# Reshaping a minibinder against peptide deformylase

The surface that the binder covered on peptide deformylase from the Parcubacteria group included an exposed strand edge, a nonpolar patch beside it, and a pocket walled by loops and a helix. Charged side chains lay around the rim, among them a pair of adjacent arginines. The binder, an 80-residue minibinder, reached across this surface with strands, loops and helices.

Target sequence: MSSIKTEKTKKAKILPVIIHPNPILRRLSEEILLTELKEPEFQQLLLDIEETMLKKDGAGLAAPQIGKNIRLFVLALEKKTLFCLNPQITKRSWAKAVEEEGCLSVLNKKGEIIYAPVERCRRVNFMYWDEKGEKKKIAATDMLARVIQHELDHLDGVLFIDKIVAAEK

Starting binder sequence: MSREELIDEILELMKDNFQGIDVDEDGTVELIKLSERAAKYFRPKRNNEEMRKILEKLSDENLEKIKEELEREIEEEEEQ

Nothing was measured in a lab: every structure and every outcome was a computed prediction. Each mutant was built from the running best, initially the starting design, and compared with it.

## The first strand and the loops

The replacement S35→P changed a binder loop serine that had rested against target A76 and shared a backbone hydrogen bond with it. The prediction was that it would render the binder less potent at binding the target, so the starting design remained the running best.

The proline touched target A76 and L77, but the hydrogen bond was gone, and nearby binder R37 lost its hold on target L54 and its packing against G58. Proline has no backbone NH to donate and restricts the shape of a loop, which probably cost more than its ring could repay.

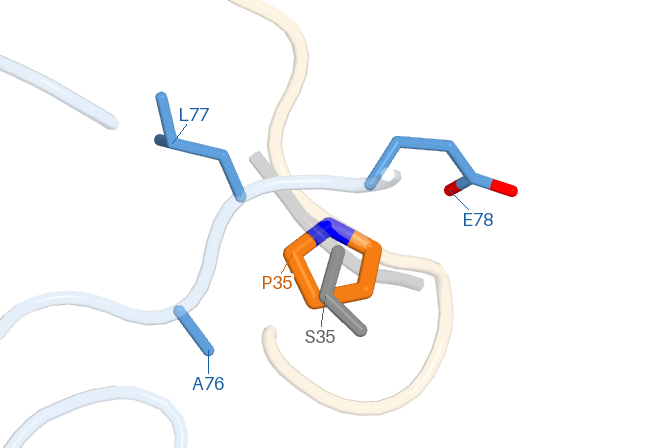
Binder S35→P beside target A76, L77 and E78, with the old side chain in gray, the new one in orange and target residues in blue. Throughout, dashed lines are the polar contacts of just the one model drawn; the text goes by what most predictions agree on, which may be fewer bonds.

The next mutant combined D22→L in the binder's first strand with N47→S in a loop. The aspartate had only grazed target K136, K137 and I138, while the asparagine had hydrogen-bonded to target R122. When it came to this pair, predicted binding got better, and the mutant became the running best.

L22 settled against target K136 and I138, and its neighbor V23 gained a backbone hydrogen bond with target K137. S47 made little contact, and binder E49 lost its salt bridge to target R122. Leucine suits both an isoleucine and the hydrocarbon stem of a lysine, so it may have helped extend the pairing between binder and target strands. Neither replacement was tried alone, however, and the credit belonged to the pair.

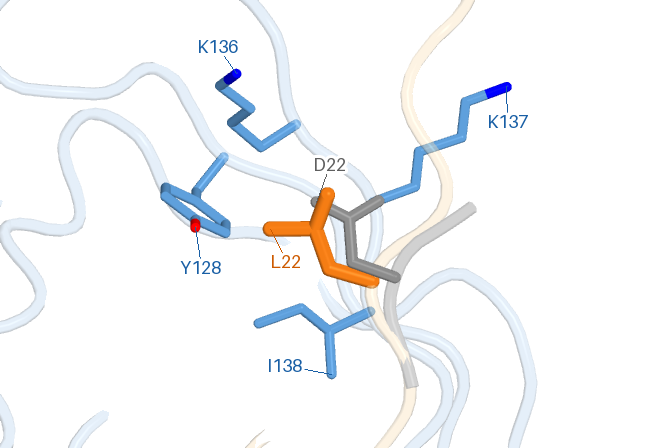
Binder D22→L with target Y128, K136, K137 and I138.

One position along, V23→I enlarged the binder residue whose backbone now paired with target K137. Computed against the running best, the outcome was flat for binding, and valine stayed.

I23 merely brushed target K137, without the hydrogen bond, while binder E50 gained a salt bridge to target R122. The extra carbon apparently found nothing useful to cover.

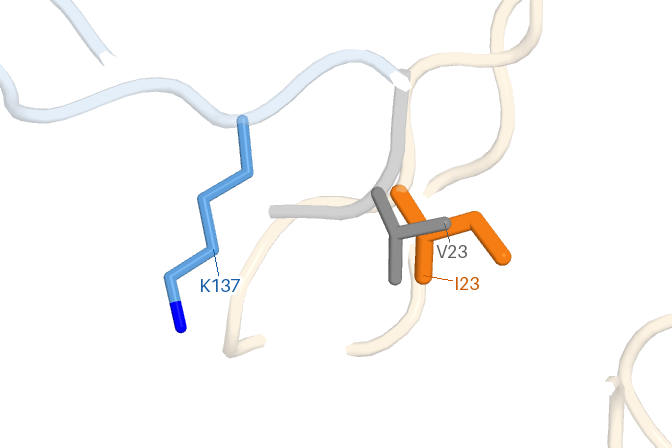
Binder V23→I next to target K137.

F42→Y added a hydroxyl to a binder loop residue whose ring sat in the pocket among target A59, E101, R146, V147 and H150. Built from the running best, this mutant was modelled as neither stronger nor weaker toward the target, and it was not kept.

Tyrosine retained those contacts except the one with target A59. The pocket seemed to accept either aromatic ring, and the hydroxyl gained no hydrogen bond to the target.

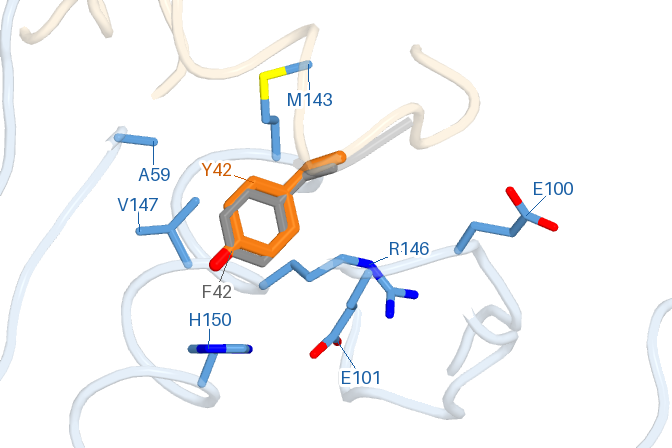
Binder F42→Y among target A59, E101, R146, V147 and H150.

Back in the first strand, I21→P replaced a binder residue joined to target A139 by backbone hydrogen bonding. The replacement was predicted to leave the binder less potent than the running best and was dropped.

P21 hardly met the target. Its backbone bond vanished, as did the hydrogen bonds between binder Q19 and target T141, and a distant new salt bridge from binder E76 to target K79 did not make up the difference. Paired strands need backbone NH groups and a regular extended shape, so proline likely loosened the pairing beyond its own position.

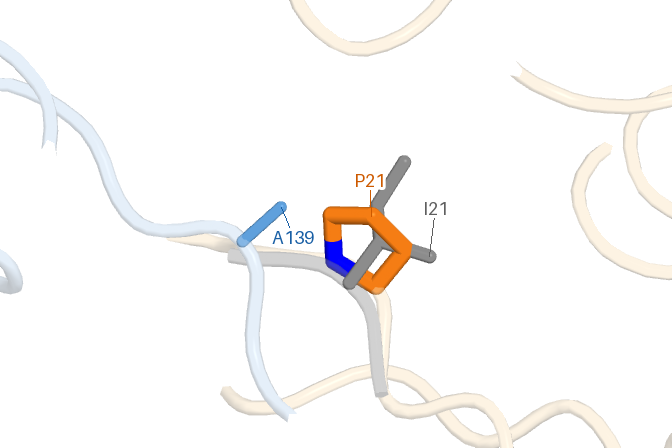
Binder I21→P opposite target A139.

## The third helix and the nonpolar patch

K53→T altered a lysine in the binder's third helix that lay against target R123, placing two positive charges close together. With this replacement, predicted binding stayed where it was, and the running best was unchanged.

Threonine still touched target R123 without the like charge, and binder E50 gained a salt bridge to target R122. Repulsion may have been mild to begin with, since a flexible lysine can turn its charged tip toward water.

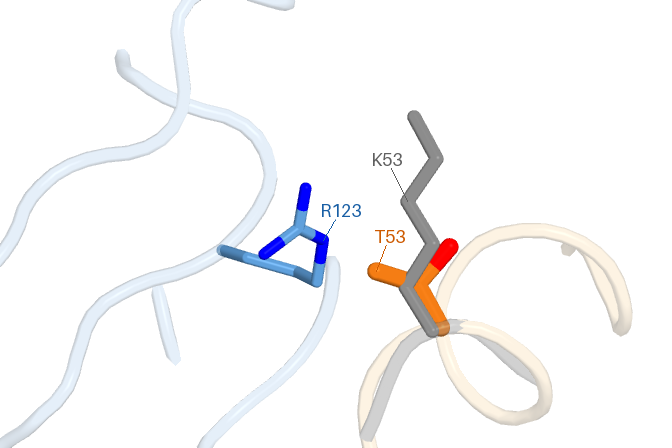
Binder K53→T beside target R123.

L34→I moved the branch point of a binder loop side chain that lay on M143 and L144 in the target's nonpolar patch. The computed comparison with the running best came out flat, so leucine was retained.

Isoleucine kept both partners and also reached target V147. Binder A38 gained contact with target M143, while binder Y41 lost contact with target A59. The patch appeared to accommodate either nonpolar shape, with contacts shifting for no net benefit.

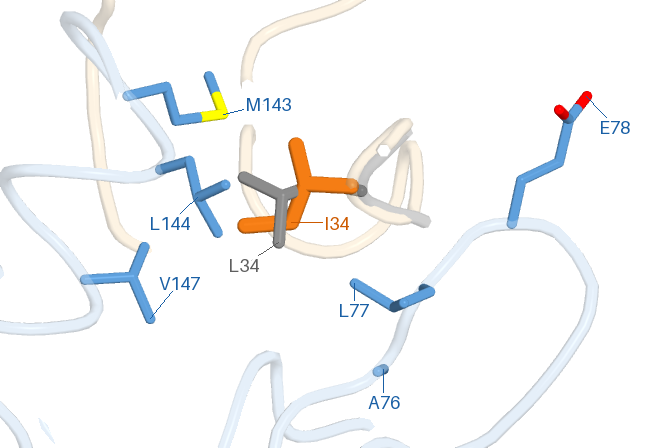
Binder L34→I with target M143, L144 and V147 and the segment from A76 to E78.

E50→W and M51→N were made together in the binder's third helix. The glutamate had leaned on target R122, R123 and T141 and formed a salt bridge with R123, and the methionine had touched target T141. Made from the running best, this mutant was predicted to be by far the weaker binder and was discarded.

W50 found no stable contact, N51 scarcely reached target T141, and binder K53 and I54 both came away from target R123. Losing an acid next to the arginines, adding a bulky ring and making a nonpolar position polar could each have unsettled the helix. This mutant could not separate those effects.

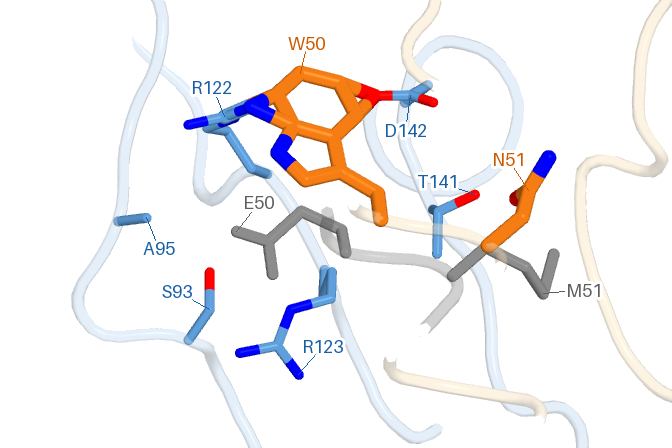
Binder E50→W and M51→N near target R122, R123, T141 and D142.

## The pocket rim and neighboring surfaces

R43→G removed a binder loop side chain that had formed a salt bridge with target E100 and lain against target Y115. The prediction was that it would render the binder more potent at binding the target, and it was carried forward into the running best.

G43 only skimmed target M143. Binder E50 gained a salt bridge to target R122, but other contacts lapsed, including those of binder P44 with target M143 and binder K45 with target E99. The contacts did not readily explain the gain. Glycine allows backbone angles that other residues resist, so it may have eased strain beside the pocket-filling binder residues Y41 and F42.

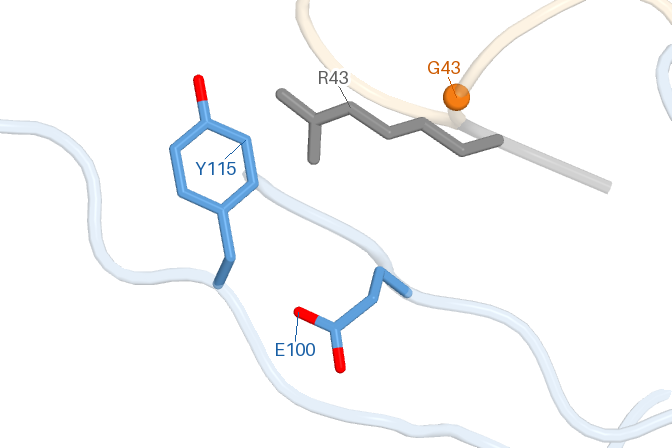
Binder R43→G with target E100 and Y115.

Another mutant joined G20→A in the binder's first strand with L34→K. The glycine had lain just within reach of target A139, A140 and L144, and the leucine had covered target M143 and L144. For this combination, predicted binding got far worse, and neither replacement was kept.

The binder could no longer be placed reliably on the target, so there were no new contacts to read. Burying a charge on a nonpolar patch is costly, an explanation consistent with the earlier tolerance of isoleucine there. A methyl group at position 20 might also have crowded the strand pairing, and either change or both could have been responsible.

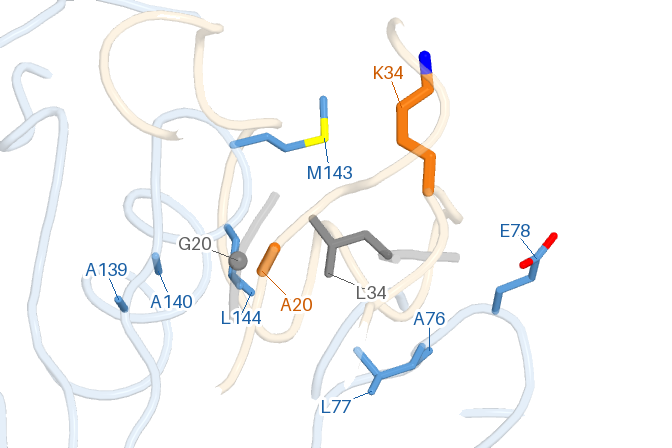
Binder G20→A and L34→K, laid onto the earlier design's pose, near target A139, A140, M143 and L144.

E50→R reversed the charge of the binder glutamate that by now formed salt bridges with both target R122 and R123 and also touched T141. Computed against the running best, the outcome was strongly negative for binding, and glutamate stayed.

R50 still made contact with target R122, R123 and T141, and added D142, but the salt bridges gave way to a positive charge close to R122. Because the packing survived, charge was the likely cause. The earlier tryptophan mutant had also lacked this acid, in keeping with that reading.

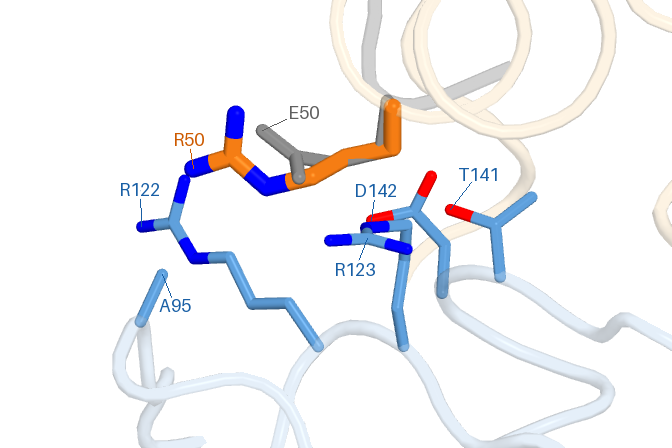
Binder E50→R among target A95, R122, R123, T141 and D142.

P44→A changed a binder loop proline that, with glycine now before it, made only glancing contact with target M143. The mutant was built from the running best, was predicted to be the stronger binder, and took its place.

Alanine itself did little more than graze target E99 and M143. Farther along the loop, binder S47 gained hydrogen bonds to target R122 and, through its backbone, D142. Binder R37 regained contact with target A76, although binder E50 lost its salt bridge to target R122. Removing the proline ring plausibly let the loop position its other residues better.

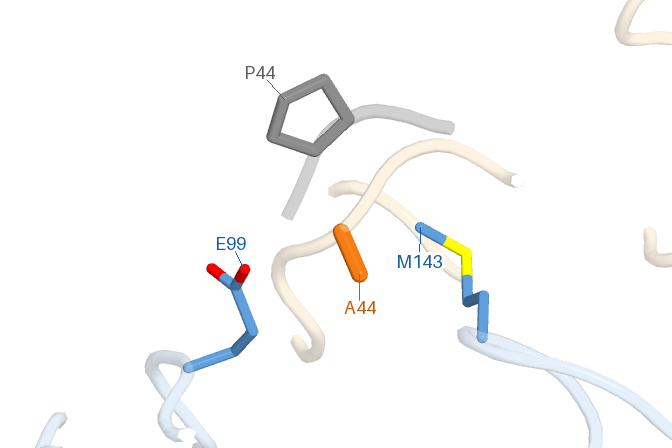
Binder P44→A near target E99 and M143, with the old binder laid onto the new pose.

## Backbone contacts around the strands

K33→H replaced a binder loop lysine that held target E78 through a backbone hydrogen bond, packing and a salt bridge. It was predicted to leave the binder about as potent as the running best and was not adopted.

Histidine kept the backbone bond and packing but gave up the salt bridge. Contacts also shifted around the first strand, where binder N17 and F18 reached target M143 while binder Q19 lost its backbone pairing with target T141. The salt bridge seemed dispensable, perhaps because water competes well for charges at a rim.

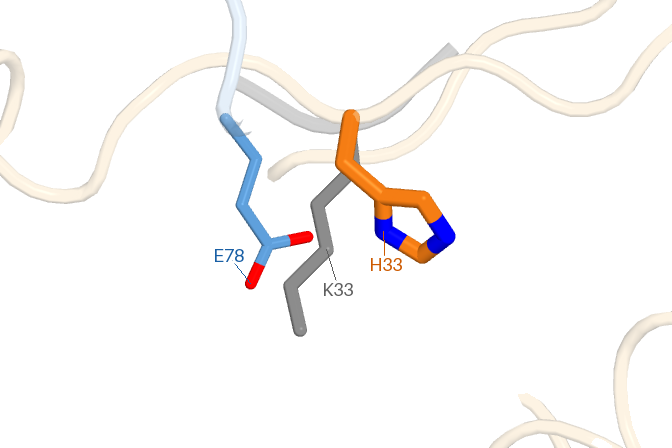
Binder K33→H beside target E78.

Q19→V changed a glutamine in the binder's first strand that hydrogen-bonded through its backbone to target T141 and rested on target L144. Here, modelled binding stayed where it was, and glutamine was retained.

V19 made only faint contact with those residues. Binder A38 gained contact with target M143, while binder L22 and D24 stopped packing against target K136. The contacts did not explain why these losses came at no clear cost.

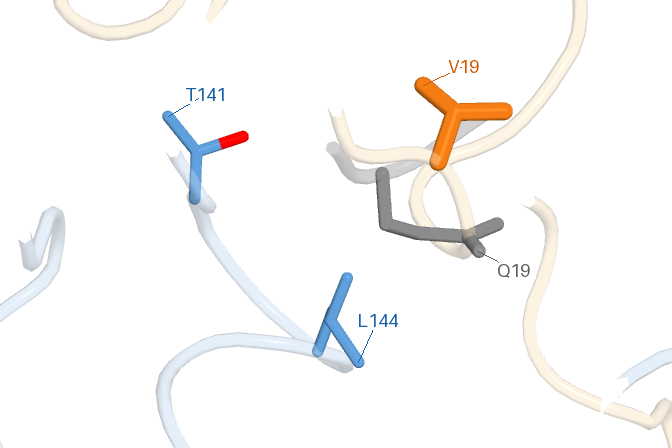
Binder Q19→V with target T141 and L144.

K33→Y put a larger aromatic ring in place of the binder lysine paired with target E78. Set against the running best, the computed outcome was flat for binding, and lysine stayed.

Like histidine, tyrosine preserved the backbone bond and packing without the salt bridge. Binder Q19 gained hydrogen bonds to the backbone of target M143 and L144, while binder R37 and F42 lost some packing. Both replacements at position 33 suggested that its positive charge was not essential.

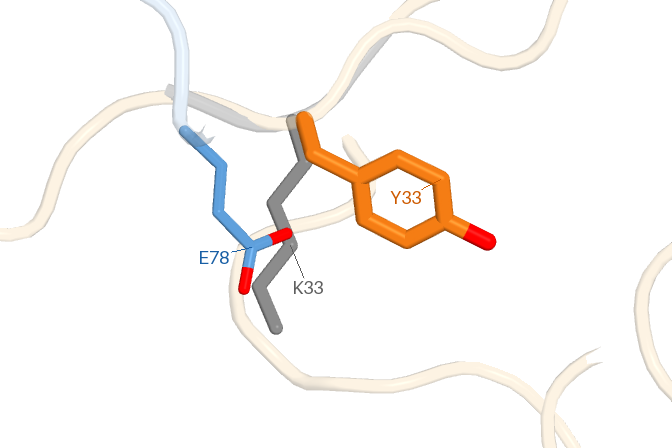
Binder K33→Y beside target E78.

## The interface as a whole

The overall best design carried D22→L, R43→G, P44→A and N47→S. It was predicted to bind far better than the starting design, and its interface was modelled with confidence.

Final binder sequence: MSREELIDEILELMKDNFQGILVDEDGTVELIKLSERAAKYFGAKRSNEEMRKILEKLSDENLEKIKEELEREIEEEEEQ

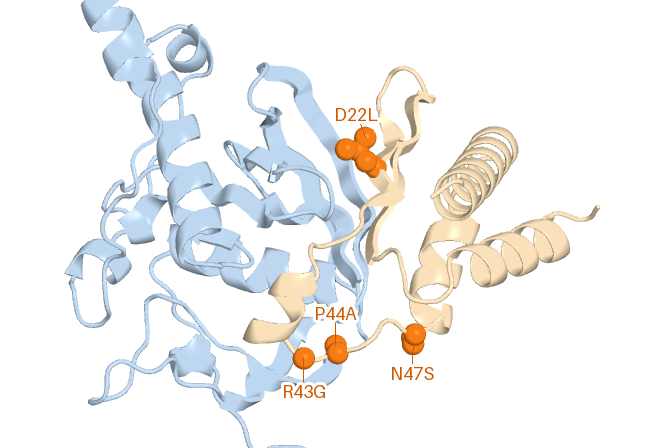
The whole final complex, with the target in pale blue, the binder in pale orange and the side chains that differ from the start as orange spheres.

The predictions favored a binder whose backbone paired with the target: positions 19, 21 and 23 with target T141, A139 and K137, and positions 33 and 35 with target E78 and A76. Side chains at binder positions 19, 23 and 33 had some latitude. Nonpolar residues suited the adjoining surface, with binder I32 and either leucine or isoleucine at 34, while leucine at 22 was favored in company with serine at 47.

At the pocket, phenylalanine or tyrosine served at binder position 42. Binder R37, K40 and Y41 gathered around target D57, though their identities were never varied. The predictions preferred small residues at binder positions 43 and 44, and an acid at 50 facing target R122 and R123. They disfavored proline at the backbone-bonded positions 21 and 35, a positive charge at 50, tryptophan at 50 together with asparagine at 51, and lysine at 34 together with alanine at 20.